User: A tyrosine on a strand, close to a helix, marks this site on the HicB-like antitoxin of toxin-antitoxin system domain-containing protein. The binder is a nanobody.

Target: MRKKKISYKNRQLPVLIEKDEDGFYVVECPLFSGCYTQGKTLDEALKNIHEVIEICLKERENQKELKEYHPQELSFHTINLPDKLYA

Starting nanobody: QVQLVESGGGLAKPGGSLRLSCVATGTIFNIFLGGWYRQAPGKDRELVAEIFASGNTNYADSVKGRFTISRDDAKNAVYLQMSDLKSEDTAVYYCNIYAYMRGRRPYLLYEYWGQGTRVTVSS

Modelled complex:
Amino acid sequence: MRKKKISYKNRQLPVLIEKDEDGFYVVECPLFSGCYTQGKTLDEALKNIHEVIEICLKERENQKELKEYHPQELSFHTINLPDKLYA
Amino acid sequence: QVQLVESGGGLAKPGGSLRLSCVATGTIFNIFLGGWYRQAPGKDRELVAEIFASGNTNYADSVKGRFTISRDDAKNAVYLQMSDLKSEDTAVYYCNIYAYMRGRRPYLLYEYWGQGTRVTVSS
């Protein structure tokens, strides 16, 4: 029996984006293990992470995780670490 | 530059066995997804088997129970053990690898294809 293609149309997935010190955009989708990429531009990085997400969704465990993923809120916060913790 | 070195194809009798090997050369950090596709004359290329970094596998229904995919990350290799071969398995088999590379863009996922190895199953 051939595996069916699963439709994920109109789903919103969280991604974390950082511009590193070399100027590359590094992108991660925290929903799936190992789901990260980079790009020279934001548009390239977003295109690339979309492709990596599609590859991740070939795996049944990730399909299950996506089906169960219904957050009531998404937020991003930063936490301050004082100088004495880095010394 | 990465190249995929495929081997193990050839002629087999029905009921026989072959083992395909795909070794990635170059500065690969890890294989994210490895797999084998096949294309018979006049047909579209189809997935045969794939193996994820987790070790989980997918198989086409037509080969399930007869073929086994495996990986050796120390050698950057993906293998397809083909048993109980049938004439309908006759095709050119292509290795497909998604991998991250050592170097300046370590987070970029690259896709590679082998040149193909022919498998012929005939009585």

How should I read the comparisons?

Advisor: Every structure and effect on binding is a computed estimate, with no measurement behind it. Each design adds nanobody substitutions to the baseline, the best design so far. Numbering is sequential along each chain, not an antibody scheme.

User: Up, down or flat: where does binding go with tyrosine in place of Leu33 in CDR1 and leucine in place of Tyr100 in CDR3?

Advisor: Far down, by prediction. In the baseline, Leu33 rests against target Ile55, while Tyr100 lies against target Tyr36 and hydrogen-bonds to the target backbone at Gly34 and Tyr36. A leucine side chain cannot make those bonds, but the design cannot be placed reliably, so the cause is uncertain.

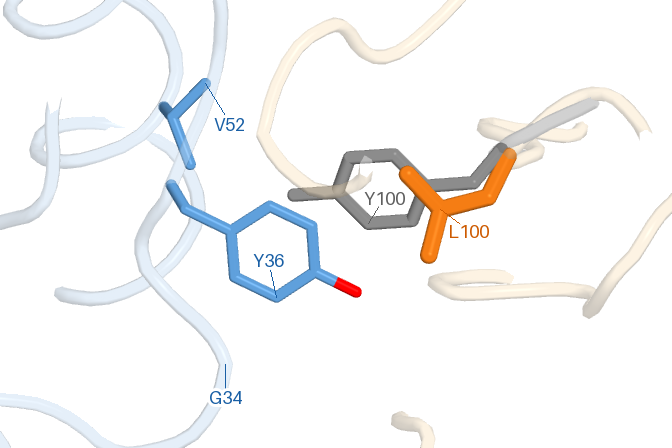
Leucine in place of Tyr100, overlaid on the earlier pose, with the old side chain gray, the new one orange, and target Gly34, Tyr36 and Val52 blue. Each close-up shows one of several predicted models, with close polar atoms joined by dashes; the discussion ignores those that don't recur across predictions.

User: True or false: isoleucine in place of Leu33 with arginine in place of Tyr100 weakens binding.

Advisor: False, predicted binding becomes far stronger, and this is the new baseline. Arg100, a long hydrogen-bond donor suited to backbone carbonyls, keeps tyrosine's contacts, while Ile33 only grazes target Ile55 and Lys58. Binder Tyr98, Leu108 and Leu109 gain contact with target Lys58, Gln38 and Ile55, respectively, though Phe32 leaves target Ile55 and Asn58 loses a bond to the target backbone. The interface may settle better overall, but neither substitution can be credited alone.

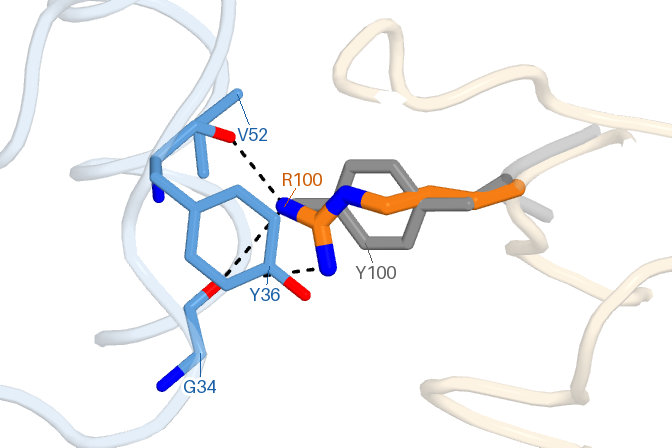
Arginine in place of Tyr100, with target Gly34, Tyr36 and Val52.

User: What happens with methionine in place of Phe32 in CDR1 and isoleucine in place of Tyr107 in CDR3?

Advisor: Predicted binding drops steeply. Phe32 covers target Gly34 and Cys56, whereas methionine reaches only Cys56. Ile107 still lies along target Tyr36 to Gln38, but loses tyrosine's contact with target Val26 and the backbone hydrogen bond to Gln38. Binder Glu50's salt bridge to target Lys58 also goes, and new bridges from Arg104 and Arg105 to target Asp22 and Asp20 apparently cannot compensate.

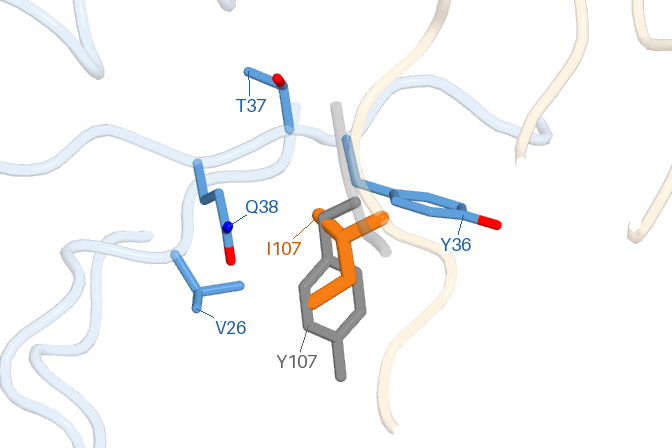
Isoleucine in place of Tyr107, with target Val26, Tyr36, Thr37 and Gln38.

User: Up, down or flat for tyrosine in place of Arg100 and arginine in place of Tyr107?

Advisor: Sharply down, as modelled. In the baseline, both positions touch target Tyr36 and make hydrogen bonds along its stretch of chain. Swapping them yields no trustworthy arrangement to inspect, which suggests that the placement of ring and charge matters.

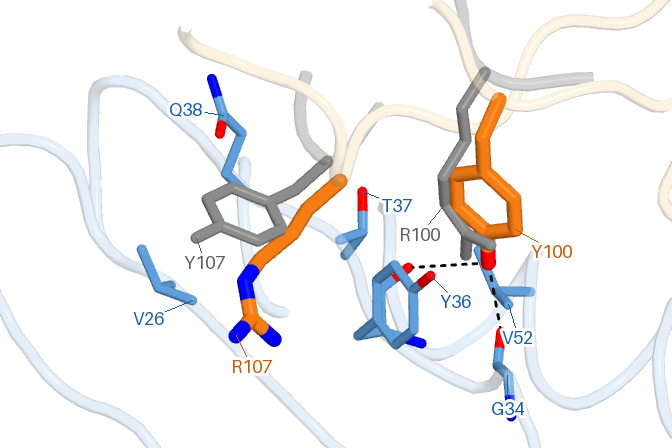
Tyrosine in place of Arg100 and arginine in place of Tyr107, with target Gly34, Tyr36 and Gln38.

User: True or false: glutamate in place of Arg104 with histidine in place of Tyr110, both in CDR3, makes a weaker binder.

Advisor: False, it is predicted to be stronger, and both join the baseline. Position 104 only brushes target Gln38 before and after, and position 110 has no lasting contact, so contacts don't explain the gain. Less positive charge might suit a loop near target Lys40.

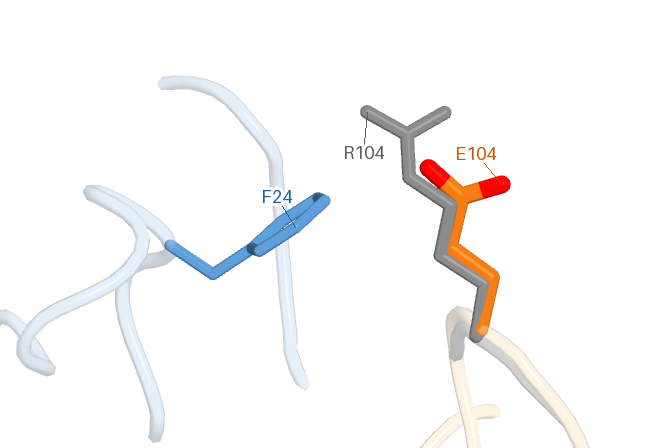
Glutamate in place of Arg104, with target Phe24.

User: On this baseline, what happens with methionine in place of Phe32 and isoleucine in place of Tyr107?

Advisor: Binding is expected to stay about level, so the baseline stands. Met32 merely skims the target surface that phenylalanine covers. Ile107 gives up target Val26 and Tyr36, but its backbone now bonds to Thr37 and pairs with the backbone of Gln38. Binder Arg105 leaves target Lys40 for Asp20 and Asp22. Gains may cancel losses here, and the same pair evidently fares differently in a different background.

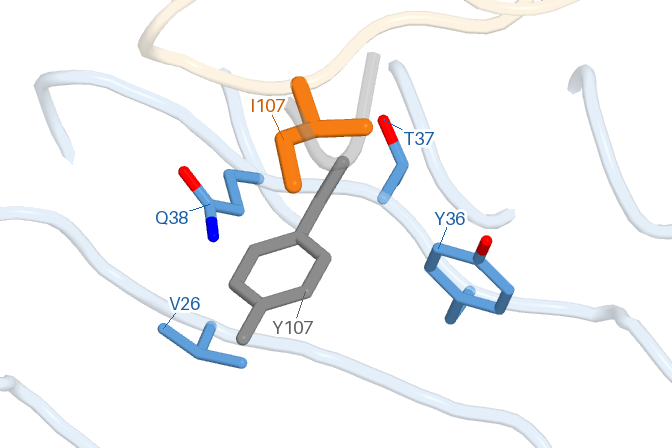
Isoleucine in place of Tyr107, with target Val26, Tyr36, Thr37 and Gln38.

User: Up, down or flat with leucine in place of Met101 in CDR3 and isoleucine in place of Tyr107?

Advisor: Down, in the prediction. Neither residue at 101 holds a target contact. Ile107 keeps tyrosine's packing partners but loses the backbone hydrogen bond to target Gln38. Binder Arg105 again reaches target Asp20 and Asp22, so those bridges do not guarantee improvement. The missing bond or an altered loop shape may outweigh them.

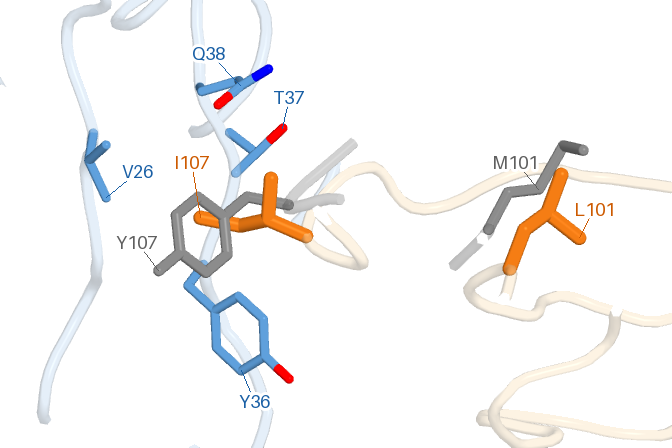
Leucine in place of Met101 and isoleucine in place of Tyr107, with target Val26, Tyr36, Thr37 and Gln38.

User: True or false: binding weakens with isoleucine in place of both Asn58 in CDR2 and Leu109 in CDR3.

Advisor: True, and the computed loss is large. Asn58's hydrogen bond to target Arg60 gives way to a glancing contact with target Lys58. Leu109 spans Val52 and Ile55 on the target helix, while isoleucine, branching nearer the backbone, reaches only Val52. Binder Tyr98 also loses target Lys58. Either substitution could be responsible.

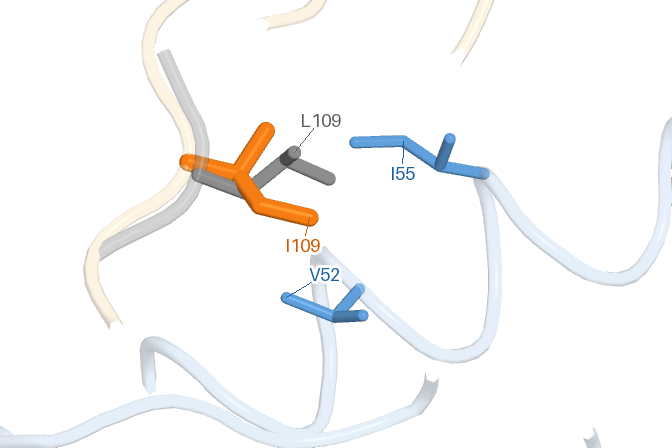
Isoleucine in place of Leu109, with target Val52 and Ile55.

User: What happens with serine in place of Phe29 in CDR1 and isoleucine in place of Tyr107?

Advisor: Predicted binding rises, and both are carried forward. Ile107 trades tyrosine's broad packing for added backbone bonding to target Thr37 and Gln38. Binder Arg105 leaves the like charge of target Lys40 for the opposite charges of Asp20 and Asp22, and Phe32 regains target Ile55. Having the backbone pairing and Phe32 together may be what helps. Position 29 makes no stable target contact either way, so any effect of serine is presumably indirect.

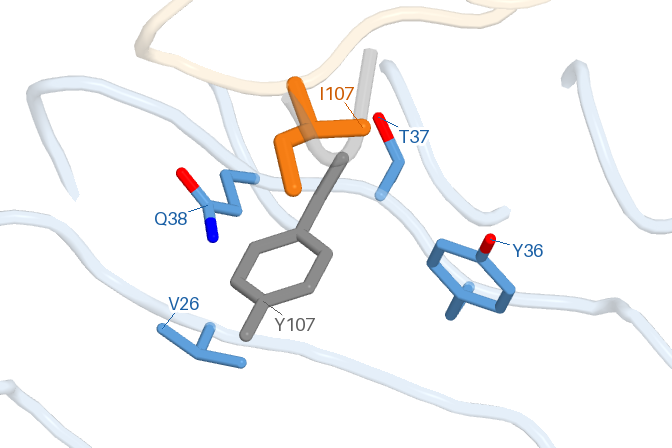
Isoleucine in place of Tyr107, with target Val26, Tyr36, Thr37 and Gln38.

User: Up, down or flat for arginine in place of Ser54 in CDR2 and tryptophan in place of Arg100?

Advisor: Down, as computed. Arg54 turns serine's hydrogen bond with target Glu59 into a salt bridge, and also reaches target Ser33 and Asn62. Trp100 stays against target Tyr36 but drops the bonds to the Gly34 and Tyr36 backbone. That loss may dominate, although Arg54's extra contacts need not be beneficial.

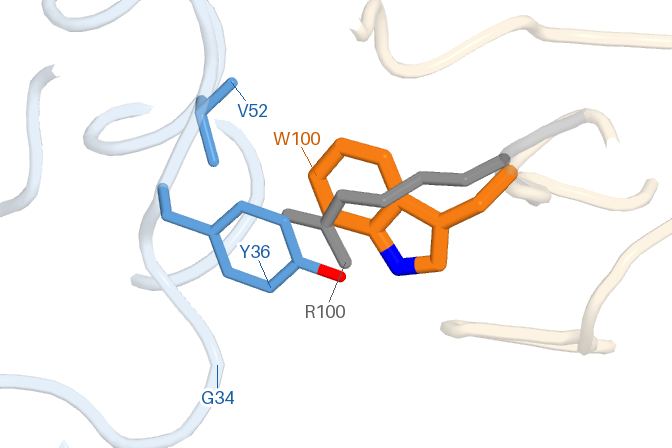
Tryptophan in place of Arg100, with target Gly34, Tyr36 and Val52.

User: True or false: valine in place of Phe32 with threonine in place of Arg100 weakens binding.

Advisor: True, it is predicted to be far weaker. Phe32 covers target Gly34, Ile55 and Cys56, and Arg100 holds target Gly34 and Tyr36. Neither replacement keeps a steady contact, probably because both are too short. The salt bridge from binder Glu50 to target Lys58 disappears too.

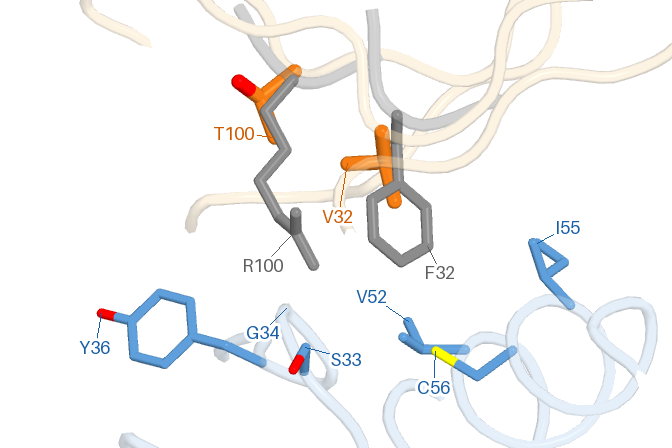
Valine in place of Phe32 and threonine in place of Arg100, with target Gly34, Tyr36, Ile55 and Cys56.

User: What happens with tryptophan in place of Phe52 in CDR2 and tyrosine in place of Ile107?

Advisor: Modelled binding falls a long way. Tyr107 keeps isoleucine's contacts, backbone pairing included. Trp52 retains phenylalanine's contacts with target Lys58 and Glu59 and adds Cys56, but binder Glu50 loses its bridge to Lys58. The larger ring may disturb that charge pair, though a cost from tyrosine cannot be excluded.

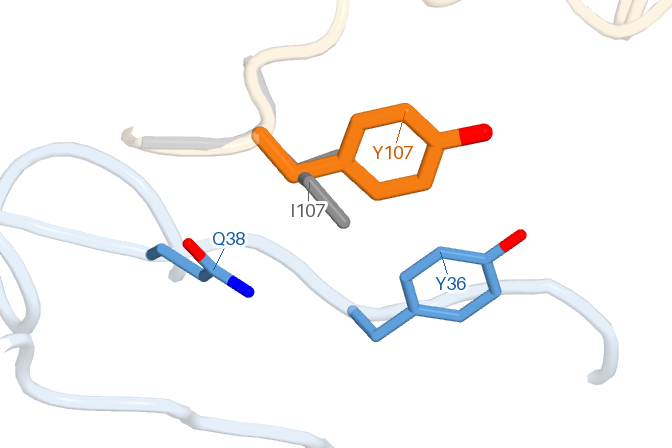
Tyrosine in place of Ile107, with target Tyr36 and Gln38.

User: Up, down or flat with leucine in place of Phe52 and glutamine in place of Arg105 in CDR3?

Advisor: Far down, by prediction. Leu52 keeps target Glu59 but loses Lys58. Gln105 still leans on target Phe24, without arginine's salt bridges to Asp20 and Asp22 or its hydrogen bond to Gln38. A neutral side chain probably suits that acidic patch poorly, but the two effects cannot be separated.

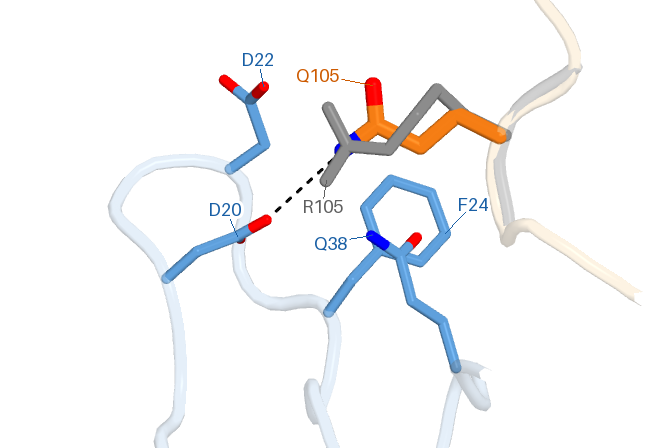
Glutamine in place of Arg105, with target Asp20, Asp22, Phe24 and Gln38.

User: True or false: tyrosine in place of both Arg100 and Ile107 makes a weaker binder.

Advisor: True, far weaker in the prediction. Tyr100 bonds to the backbone of target Tyr36, but lacks arginine's Gly34 bond and its packing on Tyr36. Tyr107 keeps the backbone bonds and now touches Tyr36 itself. The losses point toward position 100, yet tyrosine makes those very contacts in the starting design, so its fit seems to depend on its surroundings.

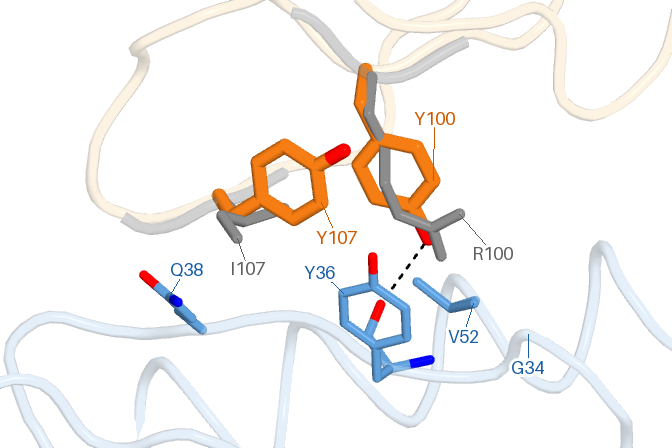
Tyrosine in place of Arg100 and Ile107, with target Gly34, Tyr36, Gln38 and Val52.

User: What happens with arginine in place of Ser54 and threonine in place of Arg100?

Advisor: Binding is expected to decline. Arg54 again replaces serine's hydrogen bond with a bridge to target Glu59 and reaches Ser33 and Asn62, while Thr100 loses arginine's hold on the target. Target Arg60 gains a hydrogen bond from binder Asn58 but sits near the like charge of binder Lys64. Extra CDR2 contacts seem unable to make up for Arg100.

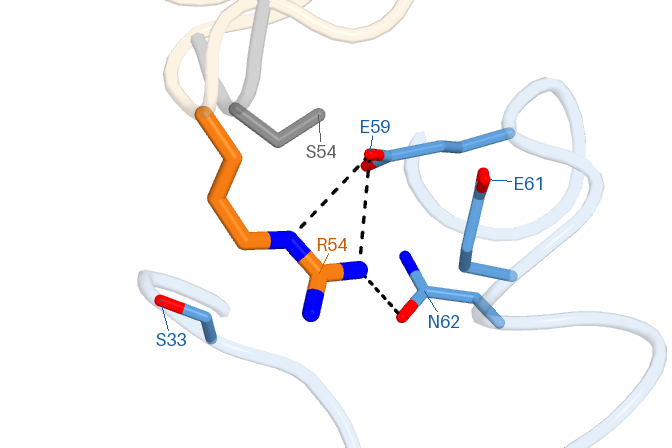
Arginine in place of Ser54, with target Ser33, Glu59, Glu61 and Asn62.

User: Up, down or flat for serine in place of Asn56 in CDR2 and phenylalanine in place of Arg100?

Advisor: Down, as modelled. Asn56 hydrogen-bonds to target Glu59 and Glu61, and the shorter serine keeps only Glu59. Phe100 rests on target Tyr36, but its ring has no donor to replace arginine's bonds to the backbone. Both losses plausibly contribute.

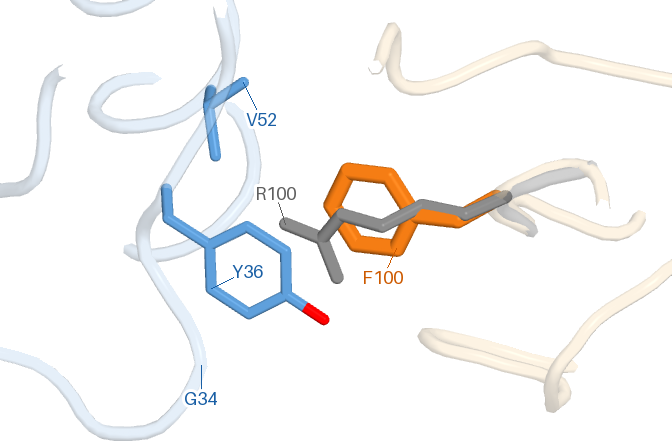
Phenylalanine in place of Arg100, with target Gly34, Tyr36 and Val52.

User: Which design is best overall?

Advisor: The one carrying Ser29, Ile33, Arg100, Glu104, Ile107 and His110. Its interface is modelled with confidence, and it is predicted to bind far better than the start.

Its sequence: QVQLVESGGGLAKPGGSLRLSCVATGTISNIFIGGWYRQAPGKDRELVAEIFASGNTNYADSVKGRFTISRDDAKNAVYLQMSDLKSEDTAVYYCNIYARMRGERPILLHEYWGQGTRVTVSS

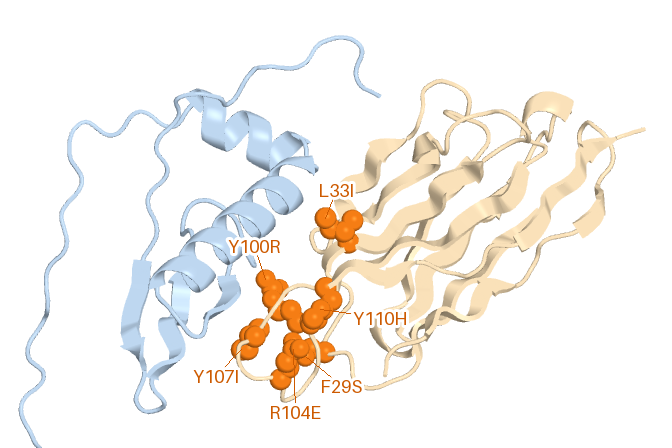
The whole final complex, with the target pale blue, the binder pale orange and side chains that differ from the start as orange spheres.

User: What does this target want from a binder?

Advisor: Along the target's Gly34 to Gln38 stretch, the predictions favor hydrogen bonds to the backbone, supplied by arginine at binder position 100 and by the main chain of Ile107, whose benefit depends on context. They also favor a positive Arg105 facing target Asp20 and Asp22.

Around the target helix, they favor hydrophobic cover from binder Phe32, Ile33, Tyr98 and Leu109, centred on target Ile55. Binder Phe52 and the acidic Glu50 hold target Lys58, while the polar Ser54 and Asn56 bond to the neighbouring target glutamates.

Since substitutions come in pairs, individual preferences are inferences. Still, the predictions discourage short or purely nonpolar side chains at binder position 100, and aromatic replacements for its arginine. They also discourage losing the ring at 32, resizing 52, neutralizing 105 and shifting the branch at 109, and they give little reward for new contacts gained while these anchors are lost.